Interviewer: The target is an SCP2 domain-containing protein from Actinomycetes: MAALDDLDLEALDFGAVEPREFARIVKGLPGRRLAELMAGPQRRRVLDEVFGRMHTQFKPEAAGGRDALIRWRITGSGTEPGDGDDVYETHIAQGACTVTSERTDRTPQLSLTMAAPEFLRLVSGNASGPTLFFTRKLKVKGDIRLAGGLTYFFDIPRA

The starting design is a 63-residue minibinder: SLEEEIERVERSMKSLARLRAYLKKSGASDDAIETVAFFIKMLGMYRNELRRALKEEEEEEEQ

Modelled complex:
């Protein structure tokens, strides 16, 4: 649809877009456009918005009283934090999900590493964890069974 | 090729299924058995995605 070719990604609020529409937008974008977005000045804003909405899709009953810290390392940055990677942490505890952009002293149960375009595809339902893992686009360190369970903790509508 | 990768994944799944059966028979821990079962599940999901990609490729060739 020509409408996606005309979409102003710099103006889109990734934190407020409906999850199903988010999935359609990511599915419809040429990989080059997605890569250009995440290599440019909007990268940190987009990551902040997407991570910031993560709690709204969280399913407390599916998490079953778990206390887990997940560290997300998003590679390929030319932006501010440290080695060019952007780091976020998701803490699941007491039926809640909170996300921070600062690394804590706590050792995470699970560390996930991937490039920013793959992250957007994953959280929009346009890529699966297993496929990213077996094609070496997702690195998993720690509790790999917790990684497999993440798809059950969050409501991620498909396009 | 997608066909070759599917075959490789299916061979891996068969090998893991045999390992899981052996672990159960030999009294291995529930954690070990569940870990192997988890990898079989992950490979199955990956195989299913490869099958979908292959089907799409074949449909494009027919058009």
């Amino acid at each position: 649809m020509a409408a996606l070719d005309d979409l102003d990604l710099e103006a889109l609020d990734f934190g407020a877009v409906e999850p199903r529409e988010f999935a359609r937008i990511v599915k419809g974008l040429p990989g080059r456009r997605l890569a250009e977005l995440m290599a440019g000045p909007q990268r940190r804003r987009v990551l902040d918005e997407v991570f910031g909405r993560m709690h709204t899709q969280f399913k407390p009953e599916a998490a079953g009283g778990r206390d887990a810290l997940i560290r997300w390392r998003i590679t390929g940055s030319g932006t501010e934090p440290g080695d060019g990677d952007d780091v976020y942490e998701t803490h699941i505890a007491q039926g809640a999900c909170t996300v921070t952009s600062e690394r804590t002293d706590r050792t995470p149960q699970l560390s996930l590493t991937m490039a920013a375009p793959e992250f957007l595809r994953l959280v929009s339902g346009n890529a699966s964890g297993p496929t990213l893992f077996f094609t070496r686009k997702l690195k998993v360190k720690g509790d790999i069974r917790l990684a497999g369970g993440l798809t059950y903790f969050f409501d991620i509508p498909r396009a | 090729s997608l066909e070759e990768e599917i075959e490789r994944v299916e061979r891996s799944m068969k090998s893991l299924a045999r390992l899981r059966a052996y672990l159960k028979k030999s009294g291995a821990s529930d954690d070990a058995i569940e870990t192997v079962a988890f990898f079989i599940k992950m490979l199955g999901m990956y195989r299913n995605e490869l099958r979908r990609a292959l089907k799409e490729e074949e449909e494009e060739e027919e058009q």

Where do they meet?

Designer: The binder's second helix lies against a mostly helical site. Binder residues F38, F39, M42, L43, M45 and Y46 cover a hydrophobic patch around the target's P130, F133, F134 and I144. At one end, binder D31 and E34 form salt bridges with target R145; at the other, binder E49 hydrogen-bonds to target S128 and T131. These structures, and every gain, loss or tie, are computed estimates rather than measurements.

Interviewer: What do the binder mutations K41F, M45V and E62N do?

Designer: Predicted affinity increases, and this candidate becomes the parent sequence. F41 only grazes target Y152, where lysine made a hydrogen bond. V45 keeps methionine's contact with target P130, and position 62 stays off the interface. Binder F39 and M42 gain packing against target F133 and I144 respectively, which may outweigh binder R52 approaching the target's similarly charged R158. No single mutation can take the credit.

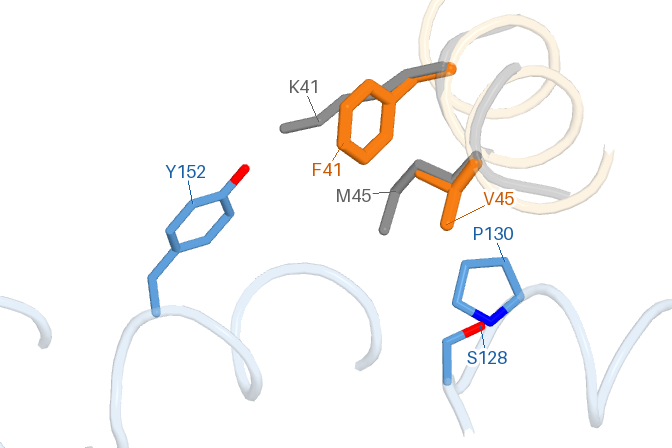
M45V and K41F near target S128, P130 and Y152, with old side chains gray, new ones orange and target residues blue. Dashes in these pictures mark polar contacts in a single prediction; a bond that most other predictions lack is treated as absent in the text.

Interviewer: What about E5L?

Designer: It comes out far behind in the prediction, with no reliable bound arrangement. E5 sits on the binder's first helix without any lasting target contact, so the contacts don't explain this.

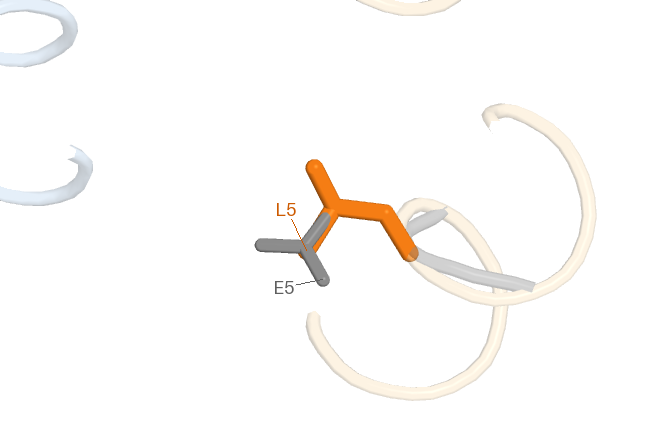
E5L laid onto the parent's pose, with no target residue close enough to draw.

Interviewer: And D31V, M42Q and E49Y together?

Designer: Predicted affinity falls sharply, and the binder cannot be placed with confidence. In the parent, D31 pairs with target R145, M42 rests on target P130, F134 and I144, and E49 bonds to target S128 and T131. Removing the acids or putting a polar amide into the oily center could each be responsible.

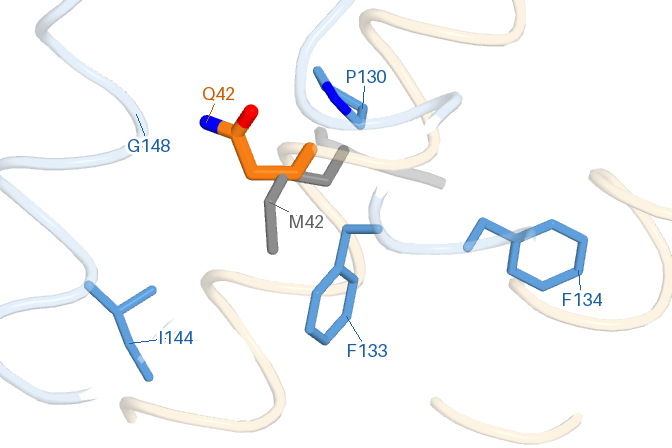
M42Q among target P130, F133, F134 and I144.

Interviewer: How does the candidate with T35N, F41R and E60A fare?

Designer: It is predicted to weaken binding. N35 hydrogen-bonds to target R145, which threonine only brushed, R41 loses phenylalanine's slight contact with target Y152, and position 60 remains clear of the target. Binder E34 and M42 even gain packing, so the contacts offer no clear cause.

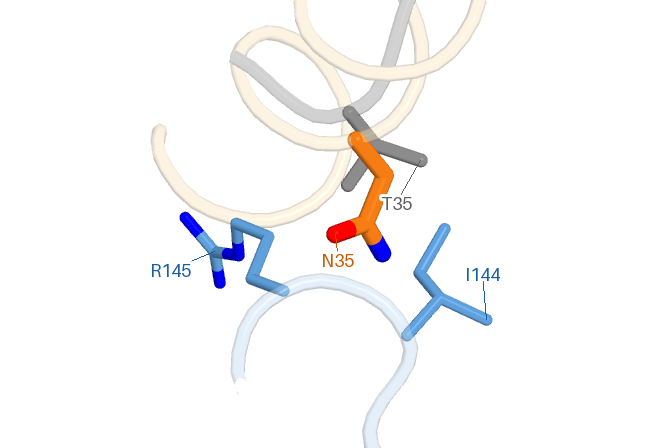
T35N beside target I144 and R145.

Interviewer: What happens with F38I and V45A?

Designer: Predicted affinity decreases. I38 keeps target I144 and R145 but misses G148, which the ring reached. A45 still meets target P130, while binder E49 loses its hydrogen bonds. A flat ring may suit the surface over glycine better than a branched chain, though the mutations aren't separated.

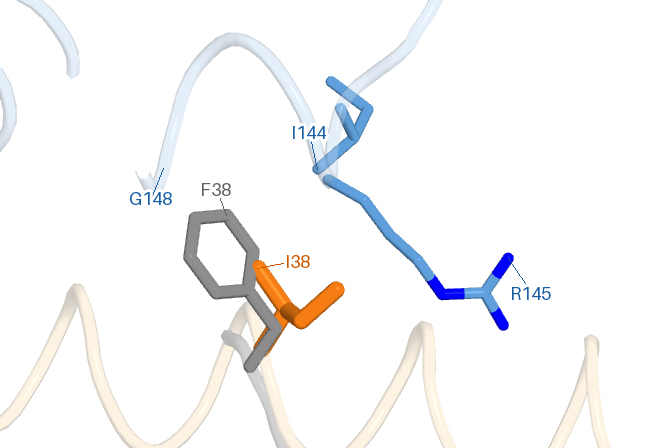
F38I with target I144, R145 and G148.

Interviewer: And Y46H alone?

Designer: It comes out behind in the prediction. Tyrosine lies against target T131, F134 and T135. Histidine adds a hydrogen bond to T131 but no longer reaches T135. I infer that the larger ring's coverage matters more than the new bond.

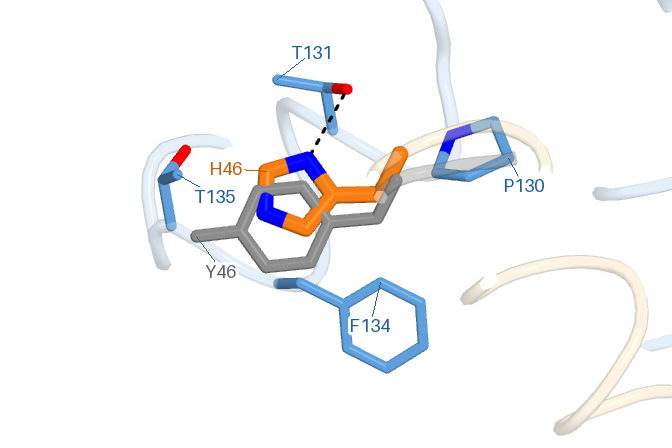
Y46H near target T131, F134 and T135.

Interviewer: What about E34V, F38Y and M42W?

Designer: They are predicted to weaken binding greatly, leaving no trustworthy pose. Valine cannot keep E34's salt bridge to target R145. Tyrosine adds a hydroxyl where F38 meets target G148, and tryptophan adds bulk where M42 fits among target P130, F134 and I144. Lost charge and crowding are both plausible causes.

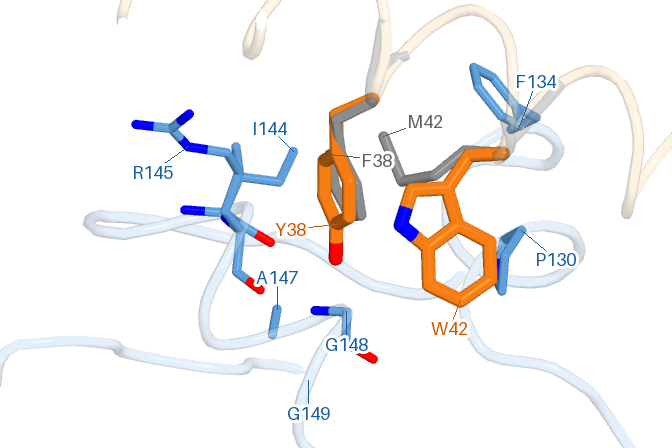
M42W and F38Y laid onto the parent's pose, near target P130, F134, I144, R145 and G148.

Interviewer: How do F39L, F41L and V45M compare with the parent sequence?

Designer: Predicted affinity falls steeply. F39 packed against target F133 and I144, whereas leucine only skims F134 and I144. L41 loses the light touch on target Y152, and M45 retains target P130. I suspect the thinner packing at 39, though it isn't isolated.

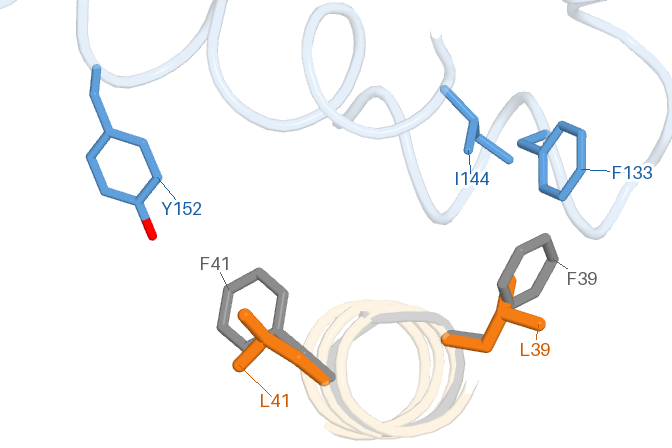
F39L and F41L with target F133, I144 and Y152.

Interviewer: What does E49D do?

Designer: Predicted affinity rises, and D49 joins the parent sequence. Both acids hydrogen-bond to target S128 and T131, so the partners don't explain the gain. Aspartate is a carbon shorter and may give up less flexibility to make those bonds.

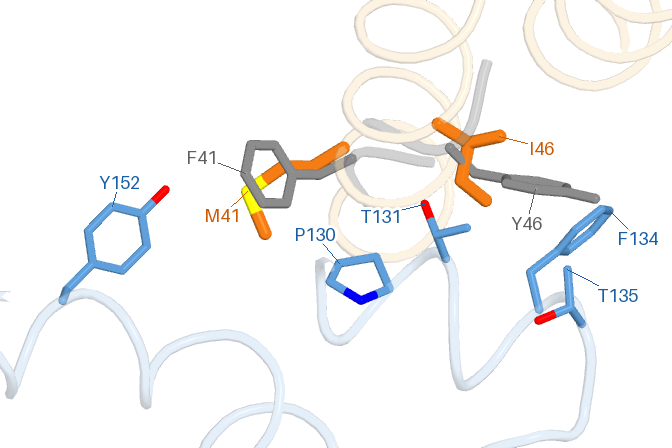
Y46I and F41M near target P130, T131, F134, T135 and Y152.

Interviewer: Before carrying that forward, how do E34D, F41M and Y46I fare on the parent that still has E49?

Designer: That candidate, which precedes E49D, comes out far behind in the prediction, without a dependable pose. It shortens the acid paired with target R145, replaces the ring grazing target Y152, and removes the tyrosine covering target T131, F134 and T135. Given Y46H, losing tyrosine probably contributes. So of these two candidates, only E49D carries forward.

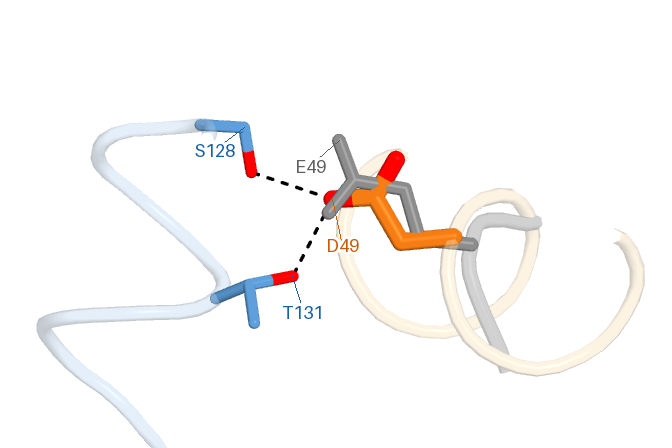
E49D beside target S128 and T131.

Interviewer: What about F39W with F41R?

Designer: The pair is predicted to strengthen binding, and both enter the parent sequence. W39 keeps target F133 and I144 and adds F134, while R41 leaves target Y152. Binder D49 gains packing on target T131, although binder E34 loses its salt bridge and M42 its contact with target I144. The broader ring is the likelier contributor, but neither mutation appears alone.

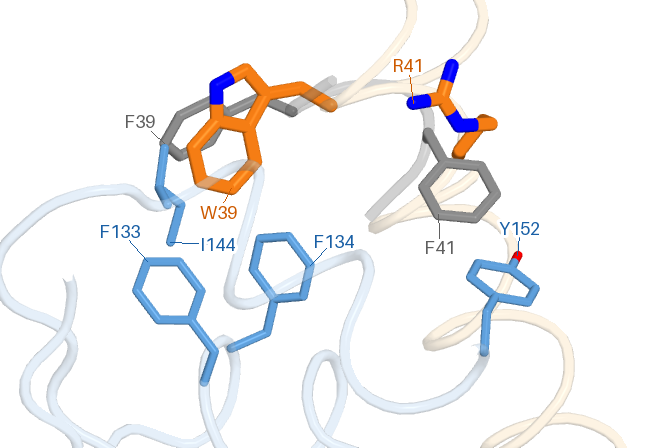
F39W and F41R with target F133, F134, I144 and Y152.

Interviewer: And Y46L?

Designer: Predicted affinity decreases greatly. Leucine holds target T131 and F134 but, like histidine, misses T135, and binder D49 loses its packing against T131. Hydrophobic character alone seems insufficient without tyrosine's reach.

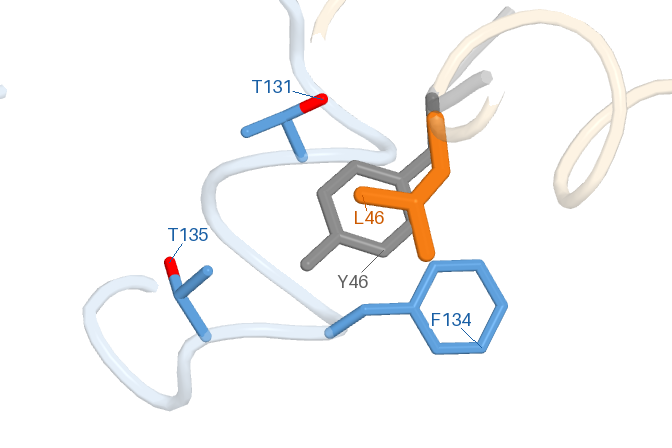
Y46L against target T131, F134 and T135.

Interviewer: How do F38L and D49T fare?

Designer: They come out far behind in the prediction, with no convincing placement. Leucine replaces the ring spanning target I144, R145 and G148, and threonine replaces the carboxylate bonded to target S128 and T131. Either loss could matter.

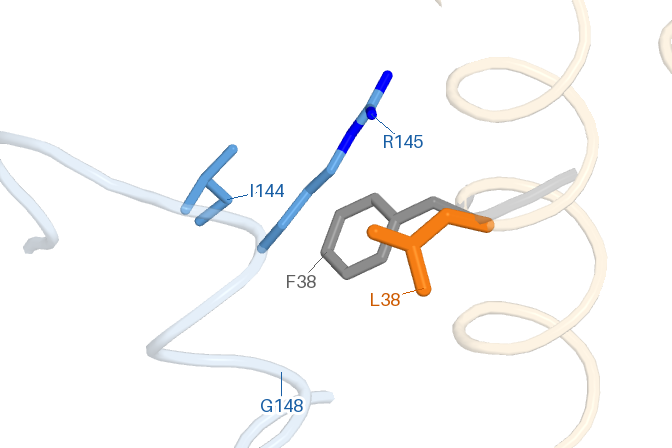
F38L laid onto the parent's pose, beside target I144, R145 and G148.

Interviewer: What happens with D31G and L43K?

Designer: Predicted affinity is about unchanged, so the parent sequence stays. Glycine gives up the salt bridge and backbone hydrogen bond to target R145. Lysine lies against target F134 as leucine did, presumably through its hydrocarbon stem. Both positions look tolerant, unless the effects cancel.

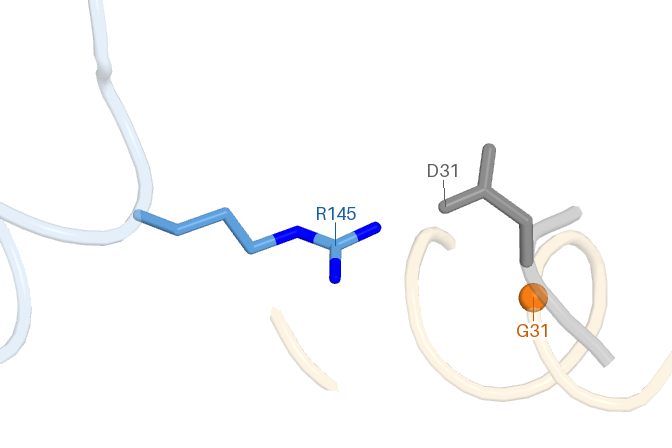
D31G near target R145.

Interviewer: And E34D by itself?

Designer: It comes out roughly level in the prediction and isn't kept. E34 rests against target R145, which the shorter aspartate hardly reaches, suggesting that this contact contributes little in this parent.

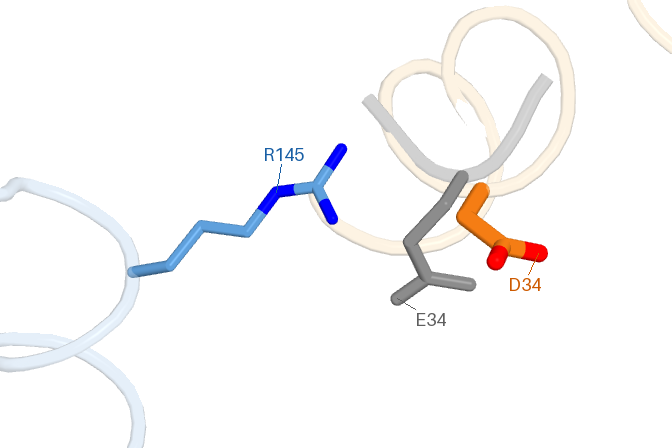
E34D beside target R145.

Interviewer: What about D31Q, W39L and L43I?

Designer: Predicted affinity falls a long way. Q31 loses aspartate's bonds to target R145, and L39 loses tryptophan's hold on target F133, F134 and I144. I43 stays on F134, but binder M42 slips off it. Since the D31G candidate held level, position 39 is my main suspect.

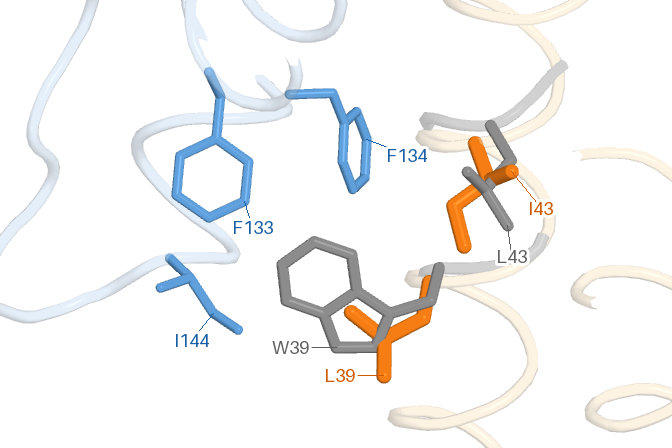
W39L and L43I with target F133, F134 and I144.

Interviewer: Which design is best overall?

Designer: The one carrying F39W, K41R, M45V, E49D and E62N. It comes out far ahead of the start in the prediction, with a confidently modelled interface: SLEEEIERVERSMKSLARLRAYLKKSGASDDAIETVAFWIRMLGVYRNDLRRALKEEEEEENQ

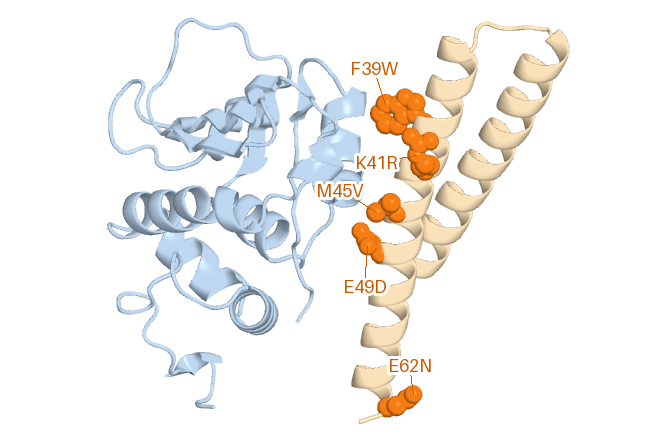
The final complex, with the target pale blue, the binder pale orange and side chains that differ from the start as orange spheres.

Interviewer: So what does this target want from a binder?

Designer: The predictions favor a helix with broad aromatic side chains: F38 over target I144, R145 and G148, W39 across target F133, F134 and I144, and Y46 reaching from target T131 to T135. Between them, flexible, nonpolar M42 covers target P130 and F134, with V45 alongside. At binder position 49, they favor aspartate for bonding to target S128 and T131. The evidence is cleanest at 46 and 49, where single mutations isolate the effects.

The binder's acids at 31 and 34 appear more negotiable, as does position 43, and position 41 needs no steady contact. The predictions argue against smaller side chains at 46 and, from combined mutations only, against aliphatic replacements at 38 or 39 and polar or bulky ones at 42. An added hydrogen bond does not appear to make up for lost aromatic coverage.